Nanobody swaps against bacterial lactoylglutathione lyase

A lysine standing among glutamates on a helix is the landmark of this site on bacterial lactoylglutathione lyase. The site extends from there over nearby loops, strands and the end of another helix. All structures and outcomes here come from computation, and none has been measured.

Target sequence: MIKGIHHISMKCGMAEELAKVREFYIELLGLKVIREWAEGMMIDTGNGLLEIFTNGDGTHCLGAIRHMALLTDDVDEIAAKVKAAGYEVFIEPNDKVIASNPPYPIRMAFCYGPLGEQVEFFMER

Starting nanobody (VHH): QVQLVESGGGLVQAGGSLRLSCAVSGRSVSSFSMGWFRQAPGKEREFVAGIVAISGKTYVADSAKGRFTISRDNAKNSVYLQMDSLKPEDTALYYCAANVILGLTLKGFLKGMDYWGQGTQVTVSS

The predicted pose of the binder on its target:
Amino acid sequence: MIKGIHHISMKCGMAEELAKVREFYIELLGLKVIREWAEGMMIDTGNGLLEIFTNGDGTHCLGAIRHMALLTDDVDEIAAKVKAAGYEVFIEPNDKVIASNPPYPIRMAFCYGPLGEQVEFFMER
Amino acid sequence: QVQLVESGGGLVQAGGSLRLSCAVSGRSVSSFSMGWFRQAPGKEREFVAGIVAISGKTYVADSAKGRFTISRDNAKNSVYLQMDSLKPEDTALYYCAANVILGLTLKGFLKGMDYWGQGTQVTVSS
């Protein structure tokens, strides 16, 4: 029986990229590393892990998995924090209603993470 | 083993033009947000222009706005700074720099860069 998402994995190609991953996810977002080994680490998001390997080839492109959304209780604050640190917020905080039945009201923002990944900050209304 | 090598500097009269080149080796230029910085004698190094990797968006410092243009050529793995209407105040050592953050803001360029070239001298005579 499937029990949920255990982790999502990304790769760094350079030591400088790993430093930016630590700055973004650990220092700015306040997430915690729960596991480290010679070629990687796992960062806890509260409801699943980010796995970071250090053996990438330095190419970063979008695929069918477009973004990850991180649940937060203050989209505006976290978006401002990452922007002040030099990470581009390409969709500013705004309210939306997902046109499901029933409708699903949210607030969200998007930034580019340190590896070019699209990161959504997401709050249910 | 990422290396940045500037070229194209020299002596030019005020009002003239120069094009600086930055050859990137070790990685694709598309792996970086790229910037040009300059340092005049006795002054701190200052931002001149930047191009963001993921979007291609450019920033130009107020002192150079309308006169300098940054561009990128992925096929030649290079970044350029076209400098027009040069002034004696533009005299400086010009550095190419790279940041691994693909979606970098202006504040990000100002906070620091990960790799630096050795610089090319631009001297503008009055």
């Amino acid at each position: 029986m499937i029990k949920g998402i255990h982790h999502i994995s990304m790769k760094c190609g350079m030591a400088e990229e790993l430093a930016k991953v630590r700055e973004f996810y650990i220092e700015l977002l306040g997430l915690k590393v729960i596991r480290e080994w010679a070629e990687g680490m796992m960062i806890d998001t509260g409801n699943g892990l980010l796995e970071i390997f250090t053996n990438g080839d330095g190419t970063h492109c979008l695929g069918a998995i477009r973004h990850m959304a991180l649940l937060t209780d203050d989209v505006d604050e976290i978006a401002a924090k990452v922007k002040a640190a030099g990470y581009e917020v390409f969709i500013e905080p705004n309210d939306k209603v997902i046109a499901s039945n029933p409708p699903y009201p949210i607030r969200m923002a998007f930034c580019y993470g340190p590896l070019g990944e699209q990161v959504e900050f997401f709050m249910e209304r | 083993q990422v290396q940045l090598v500037e070229s194209g500097g020299g002596l030019v009269q005020a009002g003239g033009s120069l094009r600086l080149s930055c050859a990137v080796s070790g990685r694709s230029v598309s792996s970086f947000s790229m910037g040009w910085f300059r340092q005049a004698p006795g002054k701190e190094r200052e931002f001149v222009a930047g191009i963001v990797a993921i979007s291609g968006k450019t920033y130009v410092a107020d002192s150079a706005k309308g006169r300098f243009t940054i561009s990128r050529d992925n096929a030649k793995n290079s970044v350029y700074l076209q400098m027009d209407s040069l002034k004696p105040e533009d005299t400086a050592l010009y550095y190419c720099a790279a940041n691994v953050i693909l979606g970098l803001t202006l504040k990000g360029f100002l906070k620091g860069m990960d790799y630096w070239g050795q610089g090319t001298q631009v001297t503008v005579s009055s």

Numbering is sequential along each chain, with no antibody scheme. At the start, the binder's CDR3 surrounds that lysine, target K20, with V100, I101 and D114, while its G103 and T105 form backbone hydrogen bonds with target E88 and G86. CDR1 rests on target M14, and CDR2 reaches target Y112. Each mutant is made from the parent, the best design so far, and compared with it.

1. Given the swap I54W, the binder is predicted to bind much less strongly. In the parent, I54 of CDR2 lies against target Y112, but the mutant has no reliably modelled pose. The indole may be a poor fit in the space isoleucine occupies. The parent stays.

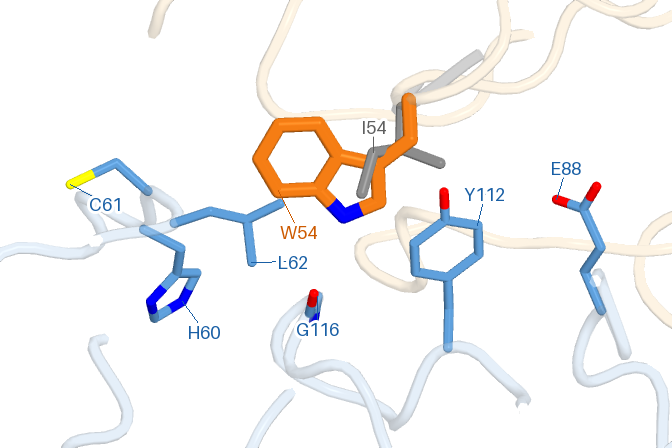
I54W near target H60, E88 and Y112, with the old side chain gray, the new one orange and target residues blue. Throughout, dashed lines are the polar contacts of just the one model drawn; the text follows the consensus of the predictions, so the two can differ.

2. The binder carrying I101G falls far short of the parent in predicted binding. I101 in CDR3 sits against target K20 and Y87, and with glycine no convincing complex emerges. Removing the side chain probably costs hydrophobic packing and may also loosen the loop. The swap is dropped.

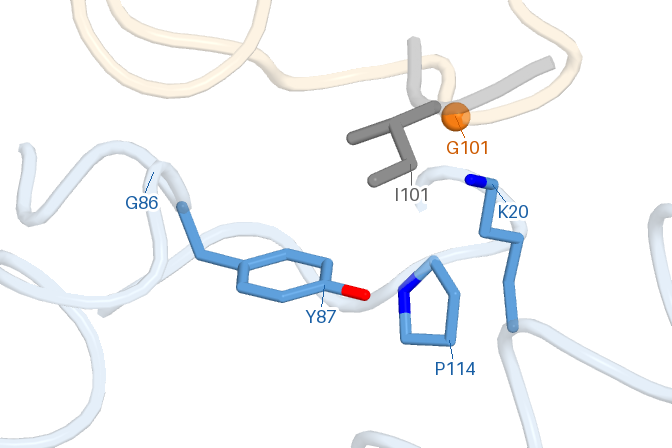
I101G with target K20, G86, Y87 and P114.

3. Mutant S31D+K107R is computed to lower affinity. Binder position 31 in CDR1 only grazes target G58 with either residue, and position 107 in CDR3 still leans on target A84. Elsewhere, binder R27 loses its hydrogen bond to the backbone of target D57. That may contribute, but neither swap can be singled out, and neither is kept.

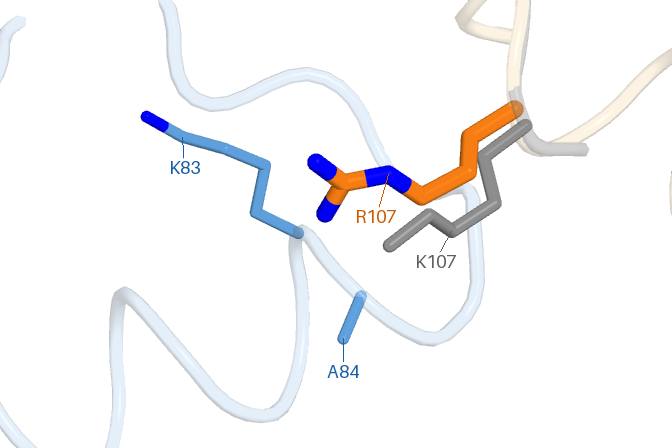
K107R beside target K83 and A84.

4. It would seem that F32K+D114F leaves predicted affinity far lower. In the parent, F32 of CDR1 covers target M14, while D114 of CDR3 touches target E16 and forms a salt bridge with K20. The mutant cannot be placed with confidence. It puts a charge at a hydrophobic contact and removes one from an ion pair, and either could be costly. Both swaps are discarded.

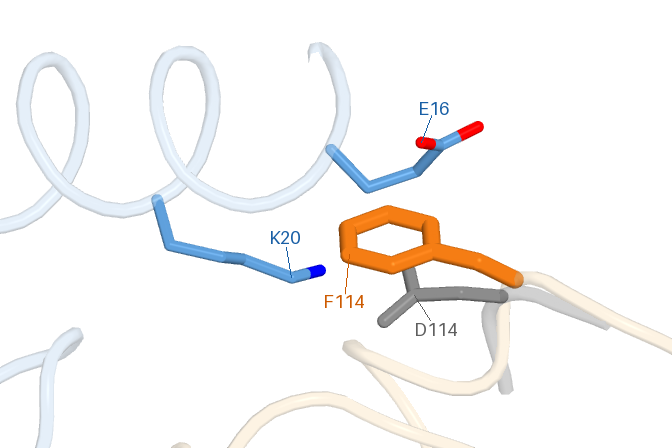
D114F, with the mutant laid onto the parent's pose, beside target E16 and K20.

5. The V52N mutant, set against the parent, is modelled as a stronger binder. Valine at this CDR2 position hardly reaches target E88, whereas asparagine donates a hydrogen bond to it. An amide is a more natural partner for glutamate than a nonpolar branch is, which likely explains the gain. This mutant becomes the parent.

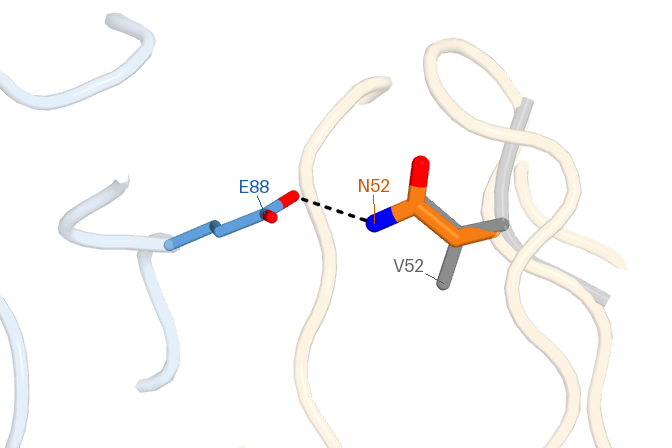
V52N next to target E88.

6. With R27Q+K111Y, predicted binding gets much worse. In the current parent, R27 of CDR1 lies along target M14 and K111 of CDR3 against target A85. The mutant finds no dependable pose. Each swap removes a positive charge near a site rich in acidic residues, a possible cause, though their effects cannot be separated. The parent is unchanged.

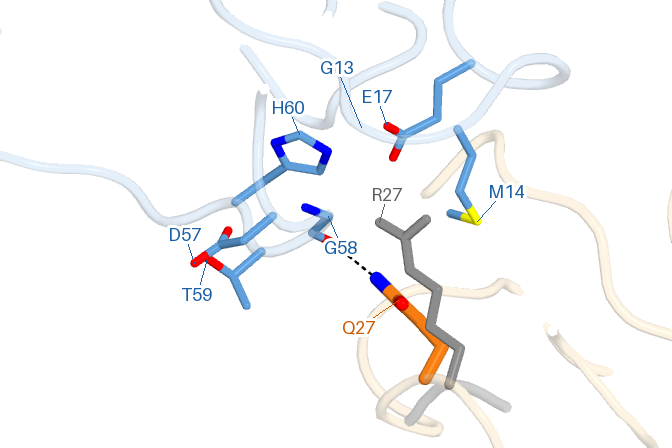
R27Q among target G13, M14, E17, D57 and H60.

7. If the parent takes N52G+I101R, it is expected to bind far more weakly. Glycine removes the CDR2 amide that bonds to target E88. Arginine replaces the CDR3 isoleucine resting on target K20 and Y87, and its charge might be repelled by that lysine. No trustworthy pose remains to show which matters more, and the parent keeps N52 and I101.

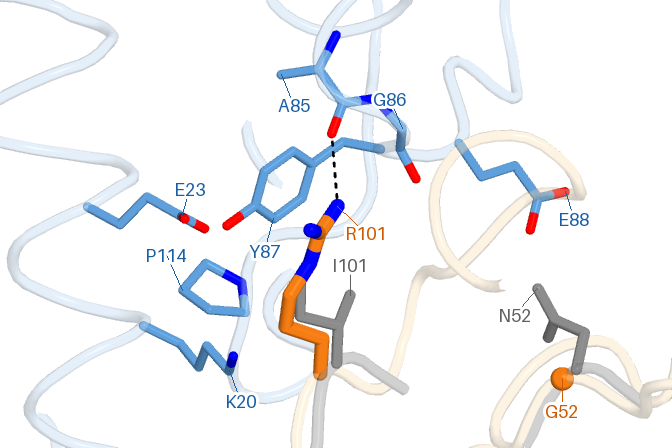
N52G+I101R with target K20, E23, Y87 and E88.

8. Carrying I54V+G108N, the binder underperforms the parent by a wide margin in modelled binding. Valine shortens the side chain that meets target Y112, while asparagine adds one where CDR3 skims target G86. The complex becomes too uncertain to interpret. Lost packing, crowding and the loss of glycine's backbone freedom are all plausible. Neither swap goes forward.

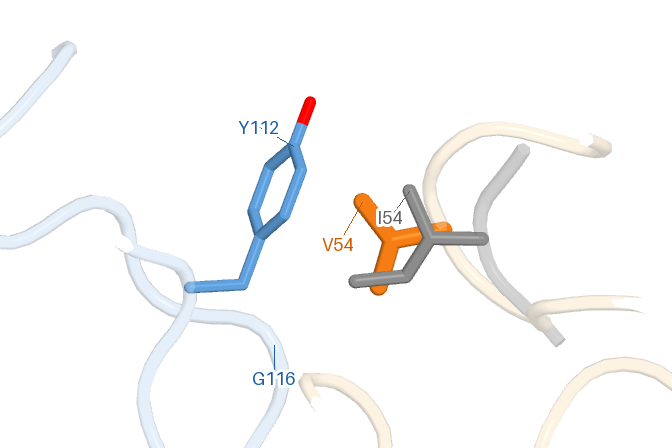
I54V beside target Y112 and G116.

9. V100A is predicted to be affinity-lowering. The parent's V100, in CDR3, nestles among target M14, E16, E17 and K20, but alanine reaches only E16. Binder L102 picks up contact with target L115, apparently too little to compensate. A methyl group seems to underfill this spot, and valine stays.

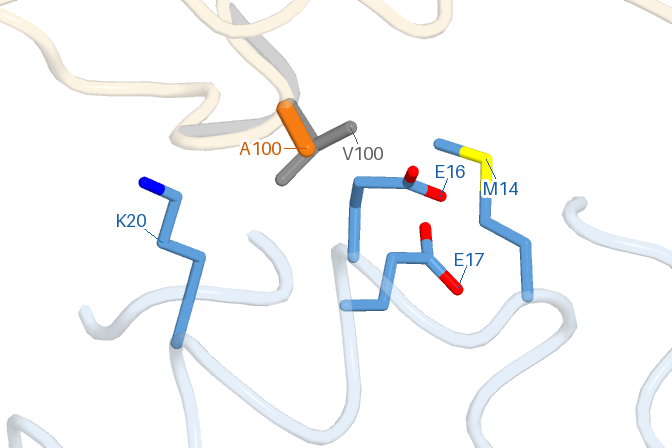
V100A with target M14, E16, E17 and K20.

10. L102R+L106E appears to leave computed affinity far higher. Both swaps are in CDR3. Binder L102 rests on target H60 and G116. Arginine still lies against H60, and adds a salt bridge with target E17 and hydrogen bonds to H60 and the G58 backbone. Binder position 106 has no lasting target contact before or after. The contacts point to arginine's long reach and charged tip as the likely cause, although neither swap is tested alone. Both join V52N in the new parent.

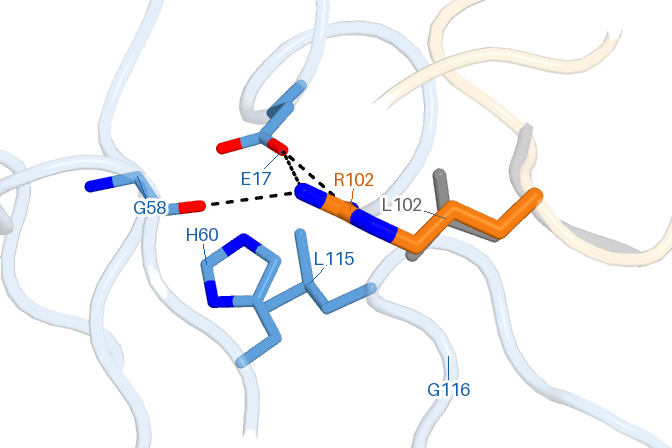
L102R among target E17, G58, H60, L115 and G116.

11. Compared with the parent, the I101M mutant is a much weaker binder in the prediction. Methionine meets target K20 and Y87 as isoleucine does, and binder K111 even gains a salt bridge with target E23 and a hydrogen bond to the A85 backbone. The contacts do not explain the loss, though isoleucine's stiffer, branched shape may matter. I101 is retained.

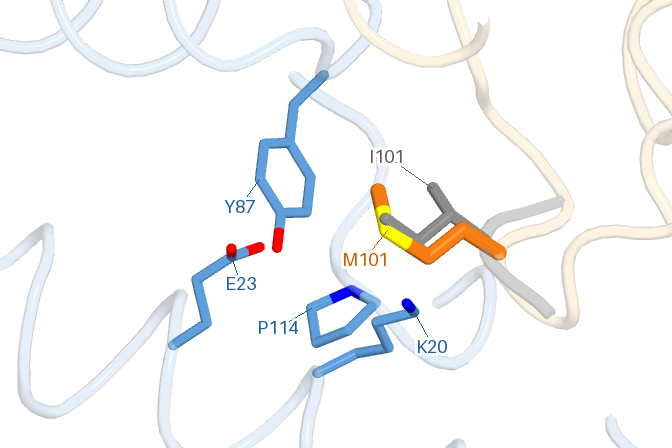
I101M near target K20, E23, Y87 and P114.

12. As for V100F, modelled binding gets worse. The ring keeps contact with target M14, E16 and E17 but misses K20. Binder F32 also comes off target M14, and binder D114 and Y115 no longer nestle against target E16. The extra bulk may push these neighbours away. Together with V100A, this suggests a space sized for valine, which the parent keeps.

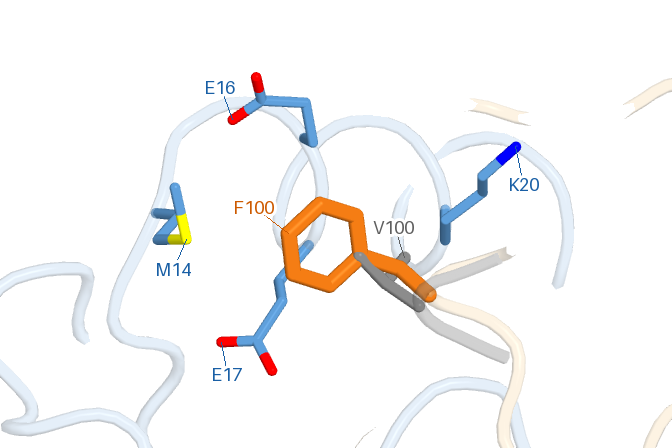
V100F among target M14, E16, E17 and K20.

13. Once I54G+G108H is introduced, the binder is predicted to hold the target much less tightly. The first swap strips away the CDR2 side chain that meets target Y112, and the second puts a ring where CDR3 passes close to target G86. No credible pose results, and either change could be responsible. Both are dropped.

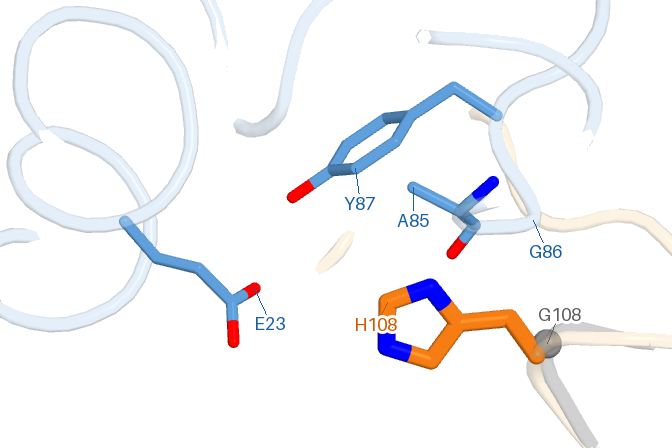
G108H near target E23, A85, G86 and Y87.

14. The binder with I101L+R102P trails far behind the parent in computed binding. Leucine keeps target K20 and Y87 and also touches P114. Proline settles against target L115 and G116, giving up arginine's bonds to target E17, G58 and H60. Losing that network is a likely cost, but proline's rigid backbone or leucine's different branching could contribute too. The parent stands.

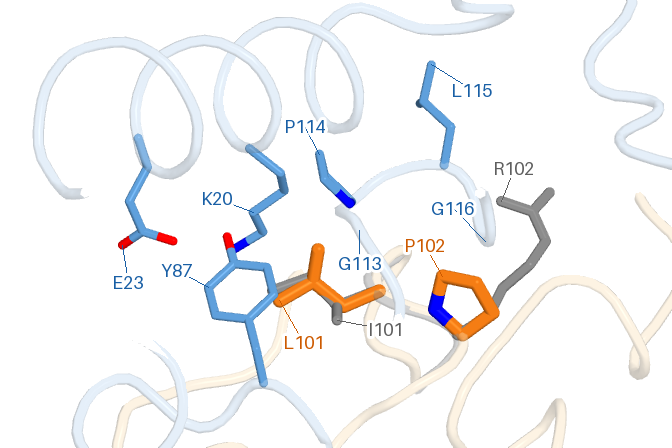
I101L+R102P with target K20, Y87, P114, L115 and G116.

15. Mutant I54Y+R102L is predicted to lower affinity sharply. Tyrosine preserves the contact with target Y112. The restored leucine only brushes target L115 and G116 and cannot make arginine's polar bonds, and binder R27 loses its hydrogen bond to the target G13 backbone. This fits a preference for arginine at 102, although the larger residue at 54 may share the blame. Neither swap is kept.

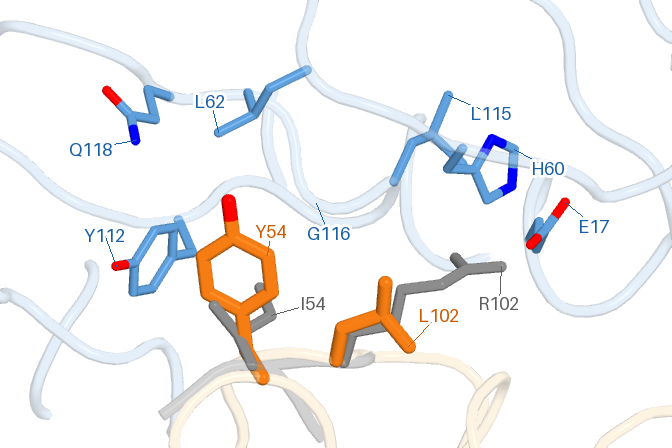
I54Y+R102L with target E17, H60, Y112, L115 and G116.

16. I54T+S55T seems to leave modelled affinity far lower. Threonine at 54 still meets target Y112, and its CDR2 neighbour at 55 goes from grazing target E88 to resting on Y112 as well. Binder R27 gains packing with target G13, while binder R102 adds contact with target L115 and a backbone hydrogen bond with P114. These gains leave the result unexplained, though threonine may be too polar a substitute for isoleucine. The parent is retained.

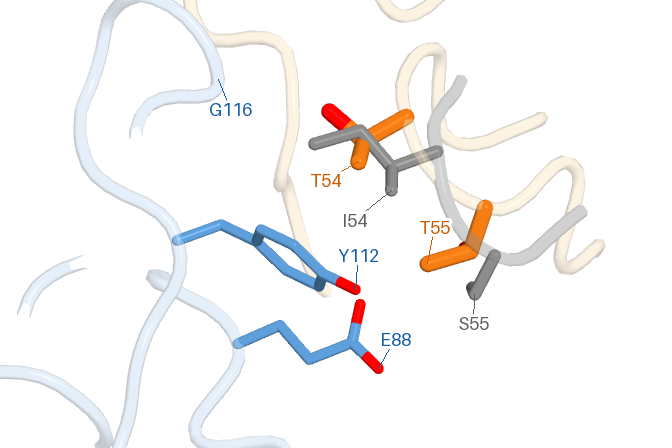
I54T+S55T beside target E88, Y112 and G116.

The best design overall is V52N+L102R+L106E. It is predicted to bind far better than the starting nanobody, and its interface is modelled with confidence.

Final sequence: QVQLVESGGGLVQAGGSLRLSCAVSGRSVSSFSMGWFRQAPGKEREFVAGINAISGKTYVADSAKGRFTISRDNAKNSVYLQMDSLKPEDTALYYCAANVIRGLTEKGFLKGMDYWGQGTQVTVSS

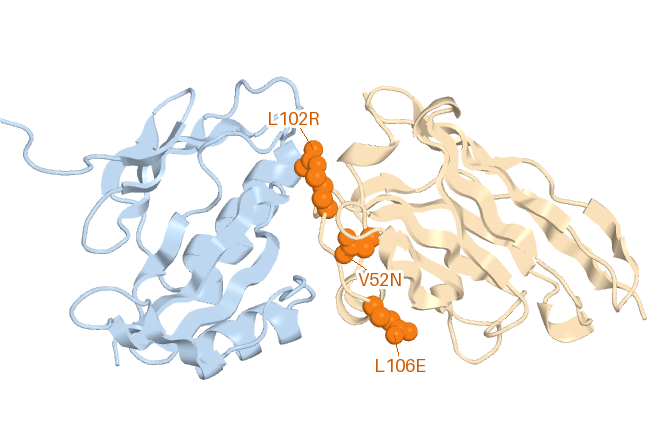
The whole final complex, with the target pale blue, the binder pale orange and the side chains changed by V52N+L102R+L106E as orange spheres.

For this target, the predictions favor a CDR3 with closely fitted nonpolar residues next to well-matched polar ones. Binder V100 suits the space among target M14, E16, E17 and K20, and binder I101 suits target K20 and Y87. Arginine is favored at 102, where it reaches target E17, G58 and H60, with the caveat that its gain comes together with L106E. In CDR2, the preference is for a hydrogen-bonding asparagine at 52, facing target E88, and isoleucine at 54 against target Y112.

The favored design also keeps the backbone bonds from binder G103 and T105, the packing of binder R27 and F32 on target M14, and the pairing of binder D114 and Y115 with target K20 and E16, though no mutant tests these individually. The predictions argue against alanine or phenylalanine at binder position 100, glycine or even methionine at 101, and tryptophan at 54. On the weaker evidence of paired swaps, they also discourage other replacements of I54 or I101, a nonpolar residue at 102 and a side chain added at G108.